The target is the YebF/Cmi domain of Yersinia pestis protein YebF: KVPACIGLNQSQVATQVKRDFLQNRIPRWEADKKQLGTDKPVVWINVVDIIGKDDIWQVPLIARGNKGDKTYQVVLDCKSGTMTYTGL

The starting binder is a nanobody, numbered sequentially along its chain: QVQLVESGGGLVQPGGSLRLSCAASGFTISSKVMTWVRQAPGKGPEWIAVIVGKLSFDRTDSTKGRFTISRDNAKNTLYLQMTSLKPEDTALYYCAKISADGDPGALEYRGPGTQVTVSS

Modelled complex:
Amino acid sequence: KVPACIGLNQSQVATQVKRDFLQNRIPRWEADKKQLGTDKPVVWINVVDIIGKDDIWQVPLIARGNKGDKTYQVVLDCKSGTMTYTGL
Amino acid sequence: QVQLVESGGGLVQPGGSLRLSCAASGFTISSKVMTWVRQAPGKGPEWIAVIVGKLSFDRTDSTKGRFTISRDNAKNTLYLQMTSLKPEDTALYYCAKISADGDPGALEYRGPGTQVTVSS
Repeated sequence: KVPACIGLNQSQVATQVKRDFLQNRIPRWEADKKQLGTDKPVVWINVVDIIGKDDIWQVPLIARGNKGDKTYQVVLDCKSGTMTYTGL
Repeated sequence: QVQLVESGGGLVQPGGSLRLSCAASGFTISSKVMTWVRQAPGKGPEWIAVIVGKLSFDRTDSTKGRFTISRDNAKNTLYLQMTSLKPEDTALYYCAKISADGDPGALEYRGPGTQVTVSS
């Protein structure tokens, strides 16, 4: 379950997504770590690209590693408490 | 026990419309991240749109504005409304639930698909 996120603004949502990616997701994704060349990529979320309504957010996330970048599309549903990486 | 069964495909002329249905059983779609994906011969899978709650997010520019994802929670059914169909829309269309815990874009459940053929 993700932390409570009802009522957050775009910047706060970006912070929660970045933390989830680095702490809970990329450590488990061996293929992605190999593609990026690191288990601690630099994460960039442009808050102006975040789309949200009714405590549901779509958050584009760019991970930059030693071997290249990868883009993730993240859906955060604050009512169900889920964060889903939908792919590109 | 879990099933996704698509219907509504077929042969249609260019410019036509179709509505695809995806009946779900064994789980409730209302709070899930659901998607329609199409697979044309010789091409990779193409993600059309994603729906969560009452919101949808387009994934493929070529169908943006022409295809609309929606769902009816009382019927536990996902829909894809297709308009202004073109020959390049010819593909197998299947619905899926995206895994919250898998690799990015991993599908937890998917159906066998329904064929859409757009030809004069």

All structures and outcomes here come from prediction rather than measurement.

Is the I98V, S99L variant a predicted improvement over the starting design for binding the target?

Result: No, it is a step backward. In CDR3, Ile98 rests against target Thr84 and Thr86, whereas the shorter valine reaches only Thr84. Leu99, like the serine before it, only grazes target Thr84. Either replacement could be responsible, and the starting design remains the current lead.

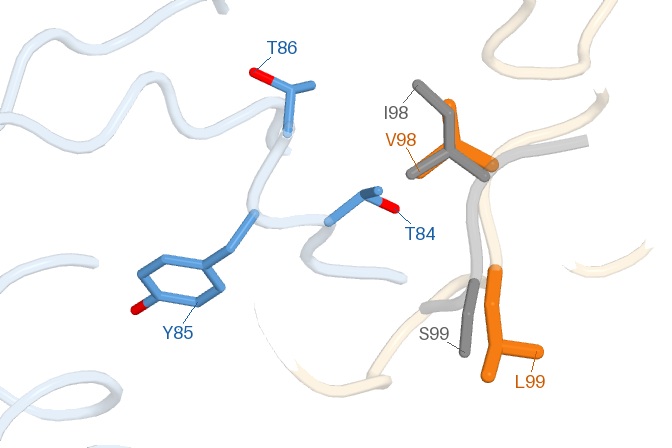
I98V and S99L near target Thr84 and Thr86, with old side chains gray, new ones orange and target residues blue. The close-ups each come from a single predicted structure, whose polar contacts are dashed; the description keeps to bonds found in a majority of the models.

Is it true, as my colleague thinks, that the G53R, L55F variant is predicted to bind more poorly than the current lead?

Result: No, it is predicted to bind more strongly. In CDR2, Gly53 offers almost no contact, while arginine lies against target Ile56 and Lys79 and forms a salt bridge with Asp77. Phe55 keeps leucine's contacts with target Lys53 and Ile56 and adds Asp54. Charge pairing and wider coverage may both help. Both replacements are carried forward.

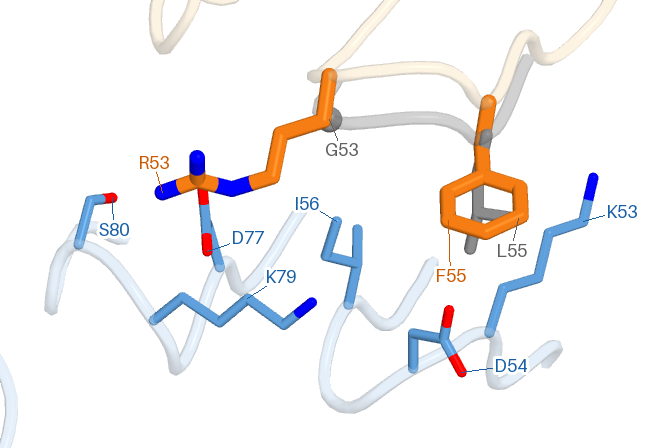
G53R and L55F near target Lys53, Asp54, Ile56, Asp77 and Lys79.

Which label fits the predicted effect of I98V with D103E: beneficial, detrimental, or neutral?

Result: Beneficial, by a large margin. This time Val98 retains both of isoleucine's partners, target Thr84 and Thr86. Further along CDR3, Asp103 only brushes target Trp29, while the longer glutamate settles against it. That extra reach may help, though this step does not isolate it. Both replacements join the current lead.

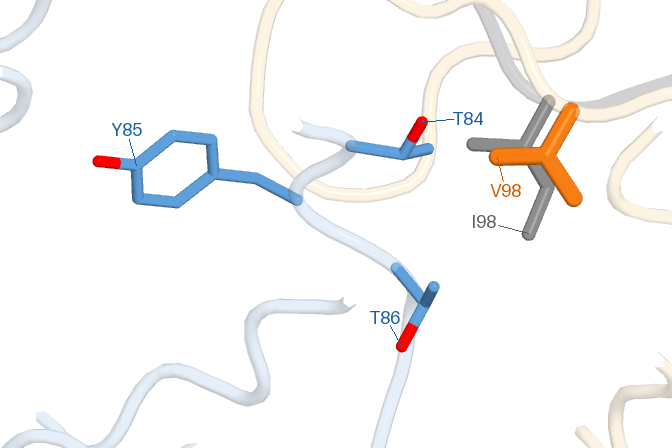
I98V near target Thr84, Tyr85 and Thr86.

Does the F55L, V98L variant show enhanced predicted affinity over the current lead?

Result: No, it is greatly diminished. Leu55 loses phenylalanine's contact with target Ile56. Leu98 adds target Val75 and Tyr85 to valine's partners, but the binder's framework Trp47 leaves target Thr86 and Gly87. Leucine's shape at position 98 may disturb how the binder sits on this strand.

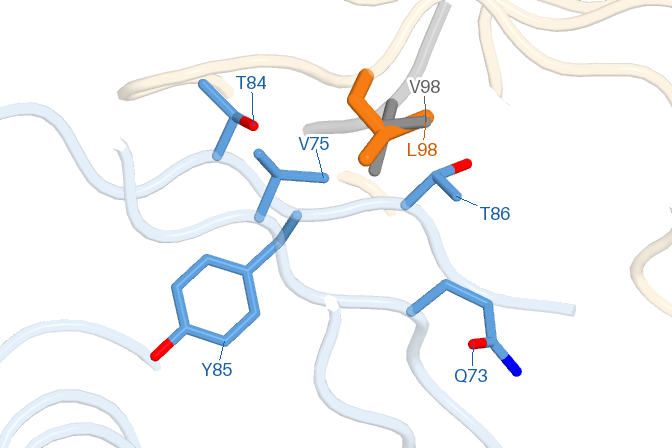
V98L near target Val75, Thr84, Tyr85 and Thr86, with the old binder laid onto the new pose.

Is the K54N, F55L variant a predicted improvement over the current lead?

Result: Yes, a slight improvement. In CDR2, Lys54 has no stable partner, whereas asparagine hydrogen-bonds to target Asp54. Leu55 gives up phenylalanine's contact with that aspartate, and binder Arg53 gains hydrogen bonds to the target backbone at Asp54 and Asp55. The smaller pair may fit this acidic loop better, and both are kept.

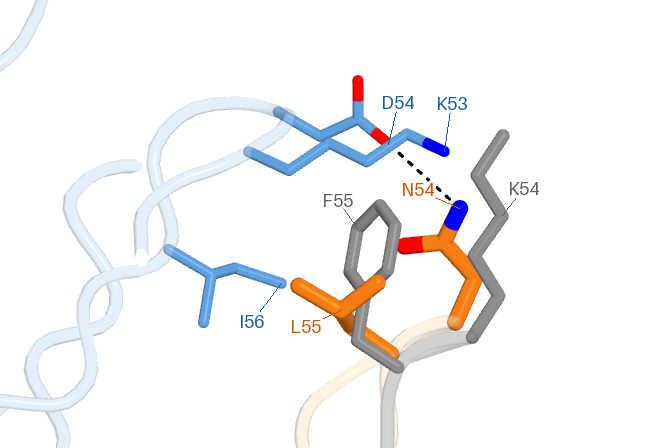
K54N and F55L near target Lys53, Asp54 and Ile56.

My colleague expects the R53W, G105Q variant to bind more poorly than the current lead. Do the predictions agree?

Result: Yes, predicted binding is far poorer. Trp53 loses arginine's salt bridge to target Asp77 and its hydrogen bonds to the backbone, lying instead by target Ile51, Ile56 and Gln58. In CDR3, Gln105 trades glycine's backbone pairing with target Tyr85 for hydrogen bonds to Thr86 and Gly87. The binder shifts position, plausibly because polar anchors in both loops disappear together.

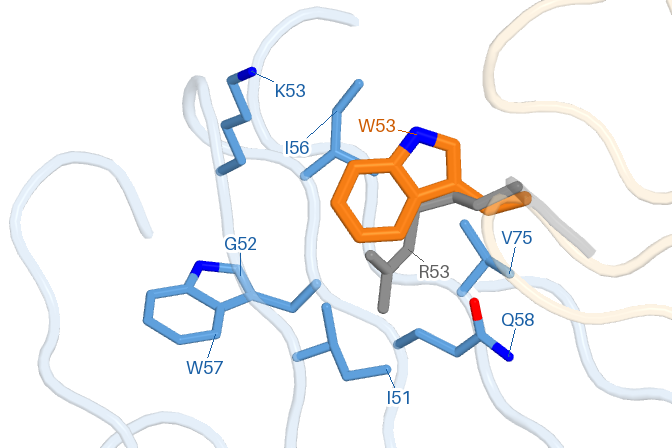
R53W near target Ile51, Lys53, Ile56 and Gln58, with the old binder laid onto the new pose.

Is N54G with L55F predicted to be beneficial, detrimental, or neutral?

Result: Neutral. Gly54 drops asparagine's hydrogen bond to target Asp54, and binder Arg53 loses its bonds to that loop's backbone. Phe55 adds contact with target Asp54, which may compensate. The current lead stays.

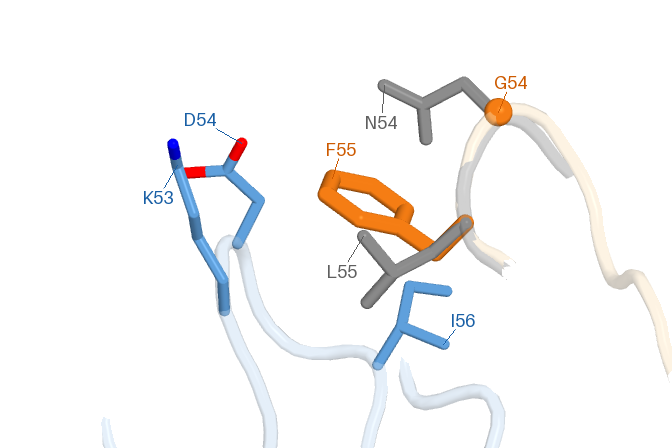
N54G and L55F near target Lys53, Asp54 and Ile56.

Does the R59W, G102E variant show enhanced computed affinity over the current lead?

Result: No, it is much diminished. Arg59 in CDR2 hydrogen-bonds to target Gln58, Thr86 and the Gly87 backbone. Tryptophan covers the target's tail from Thr86 to Leu88 but makes none of those bonds, suggesting that bulk cannot replace them. CDR3 position 102 makes little contact as either glycine or glutamate.

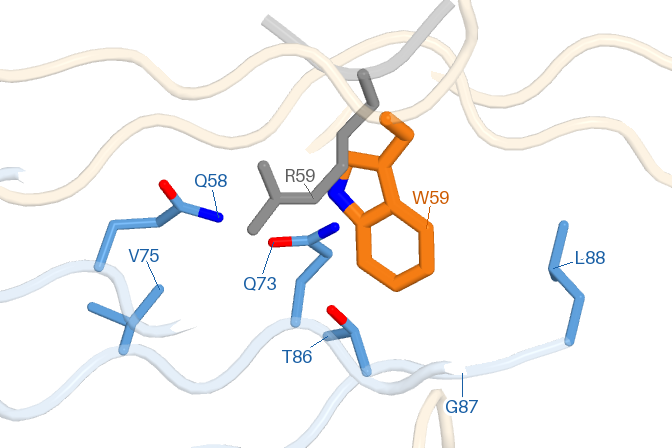
R59W near target Gln58, Thr86, Gly87 and Leu88.

Is the N54K, E103S variant an improvement over the current lead in modelled binding?

Result: No, it is a setback. Lys54 forfeits the hydrogen bond to target Asp54 and, despite its complementary charge, finds no lasting partner. Ser103 removes glutamate's unfavorable proximity to target Asp32 but scarcely reaches Trp29. The lost contacts seem to outweigh any relief from repulsion.

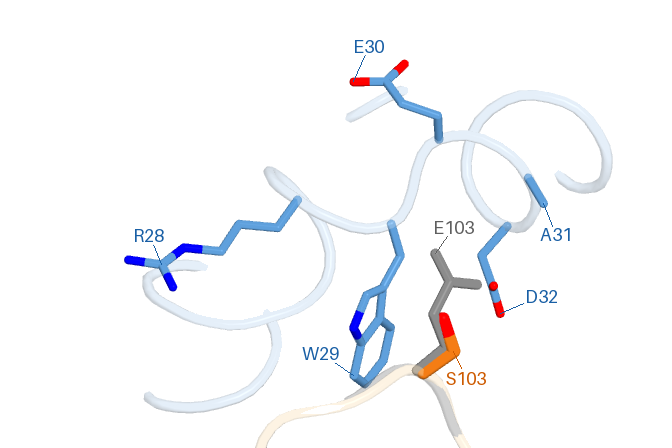
E103S near target Trp29 and Asp32.

Is my colleague right that the N54F, F57N variant is predicted to bind more poorly than the current lead?

Result: Yes, your colleague is right. Phe54 exchanges the hydrogen bond to target Asp54 for contact with target Lys53 and Ile56. Also in CDR2, Phe57 lies against target Ile56 and Gln58, while asparagine touches Gln58 and Leu88. A small polar group probably suits this partly hydrophobic strand less well than a ring.

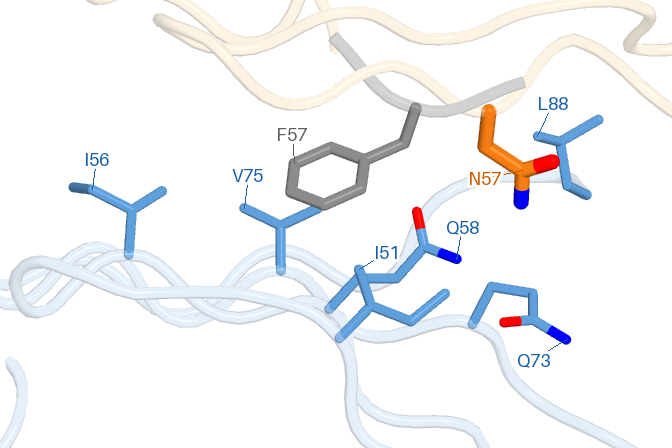
F57N near target Ile56, Gln58 and Leu88.

Which label fits the prediction for R59N with G105L: beneficial, detrimental, or neutral?

Result: Strongly detrimental. Asn59 touches only target Leu88, losing all of arginine's hydrogen bonds. Leu105 preserves the backbone pairing with target Tyr85. The shortened side chain at position 59 is therefore the likelier cause, though leucine's bulk may contribute.

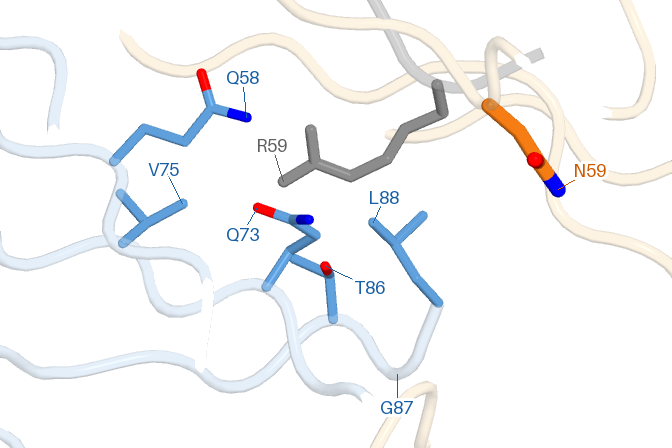
R59N near target Gln58, Thr86 and Leu88.

Does the R53G, N54D variant show enhanced predicted affinity over the current lead?

Result: No, it is slightly diminished. Gly53 gives up the salt bridge to target Asp77 and the bonds to the target backbone. The binder's new Asp54 loses asparagine's hydrogen bond to the like-charged target Asp54. Binder Leu55 and Phe57 pick up target Gly52, but the contacts do not fully explain why the cost is so small.

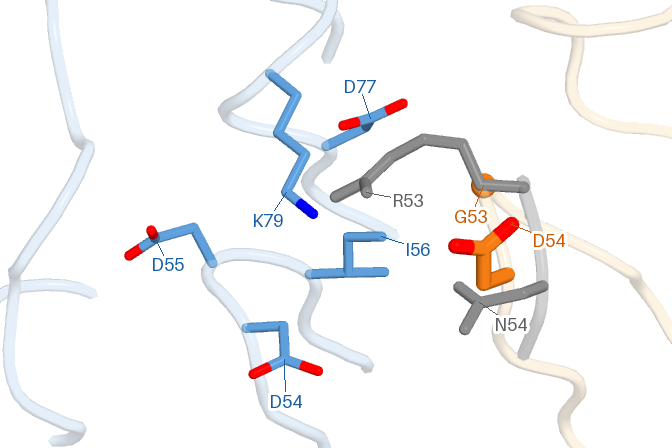
R53G and N54D near target Asp54, Asp55 and Asp77.

Is the S99P, E103D variant a predicted improvement over the current lead?

Result: No, it falls behind. Pro99, like serine, hardly meets target Thr84. Asp103 keeps glutamate's contact with target Trp29 and even adds a hydrogen bond, so local contacts do not explain the decline. Proline may constrain CDR3 unfavorably, and elsewhere binder Arg59 loses its bond to target Gly87.

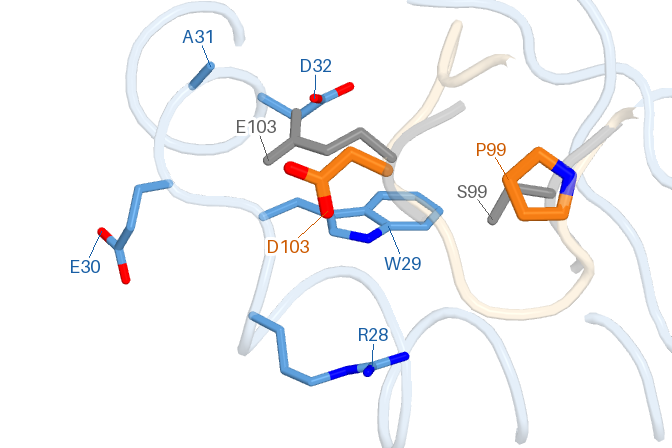
S99P and E103D, shown with target Arg28, Trp29 and Asp32.

My colleague thinks the V50W, F57L variant has poorer predicted binding than the current lead. What is your opinion?

Result: Yes, the prediction is far poorer. In CDR2, Val50 touches target Thr86, and tryptophan extends to Gln73 and Val75 as well. However, binder Trp47 loses target Thr86 and Gly87, possibly through crowding. Leu57 keeps target Gln58 but lacks phenylalanine's contact with Ile56.

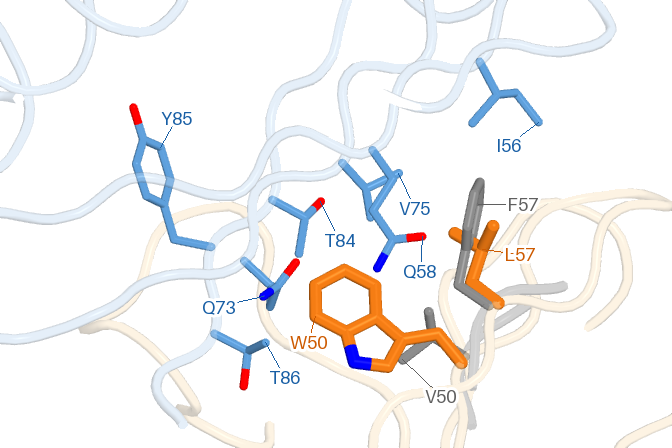
V50W and F57L near target Ile56, Gln58, Val75 and Thr86.

Is F57L with S99T computed to be beneficial, detrimental, or neutral?

Result: Detrimental, by a wide margin. Leu57 retains target Ile56 and Gln58 and adds Lys53, while Thr99 stays as peripheral as serine. These contacts do not account for the drop. Binder Val50 and Val52 lose target Thr86 and Val75, respectively, hinting at a wider change in fit.

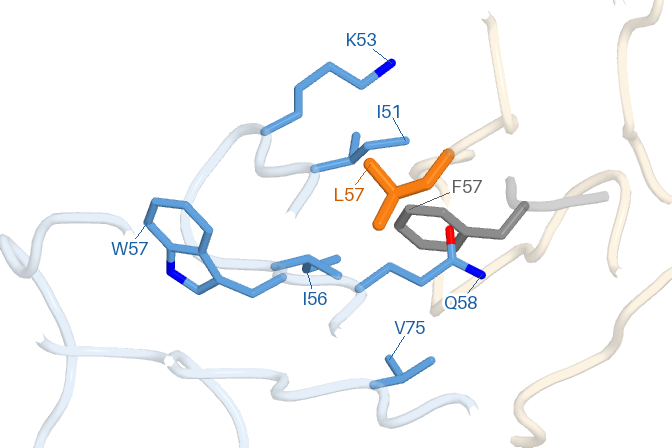
F57L near target Lys53, Ile56 and Gln58.

Does the N54R, R59H variant show enhanced modelled affinity over the current lead?

Result: No, it is diminished. Arg54 turns asparagine's hydrogen bond with target Asp54 into a salt bridge. His59 keeps a hydrogen bond to target Thr86 but loses those to Gln58 and Gly87. The new charge pair apparently cannot offset histidine's shorter reach.

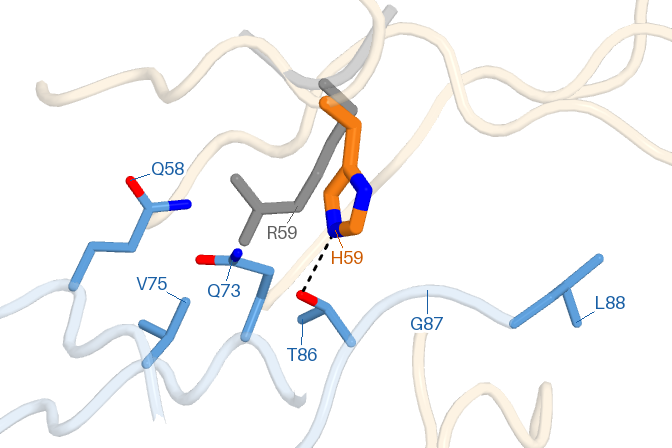
R59H near target Gln58, Gln73, Thr86 and Gly87.

The best design overall comes from the fifth step and carries G53R, K54N, I98V and D103E. It has a confidently modelled interface and is predicted to bind far better than the start: QVQLVESGGGLVQPGGSLRLSCAASGFTISSKVMTWVRQAPGKGPEWIAVIVRNLSFDRTDSTKGRFTISRDNAKNTLYLQMTSLKPEDTALYYCAKVSADGEPGALEYRGPGTQVTVSS

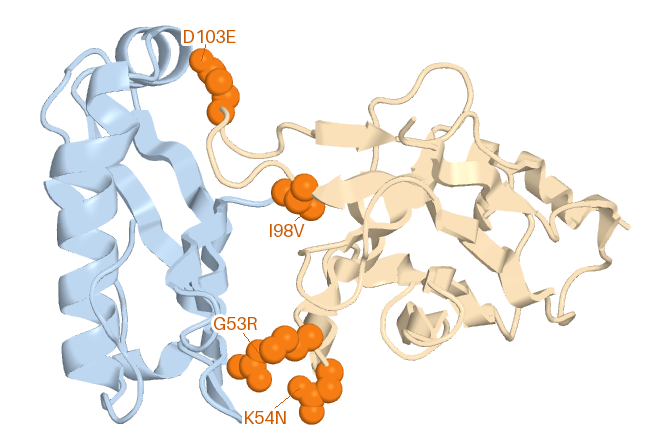
The final complex, with the target pale blue, the binder pale orange and side chains that differ from the start as orange spheres.

The predictions favor a binder whose CDR2 combines long hydrogen-bond donors with hydrophobic cover. Arg59 links target Gln58, Thr86 and Gly87, and aromatic Phe57 covers target Ile56 and Gln58. Every variant replacing either fares worse, although each also carries a second replacement. Arg53 suits target Asp77 and the nearby acidic loop, though one variant lacking it slips only slightly. Binder positions 54 and 55 allow some choice, with asparagine and leucine on par with glycine and phenylalanine.

In CDR3, the favored arrangement has compact Val98 against target Thr84, Glu103 and Pro104 against target Trp29, and Gly105 paired with the backbone of target Tyr85. The predictions argue against combinations with tryptophan at binder positions 50, 53 or 59, leucine at 98, larger residues at 105, or replacements of Ser99. Added contact tends not to pay when existing hydrogen bonds, or the fit of binder Trp47 against the target's tail, are lost along the way.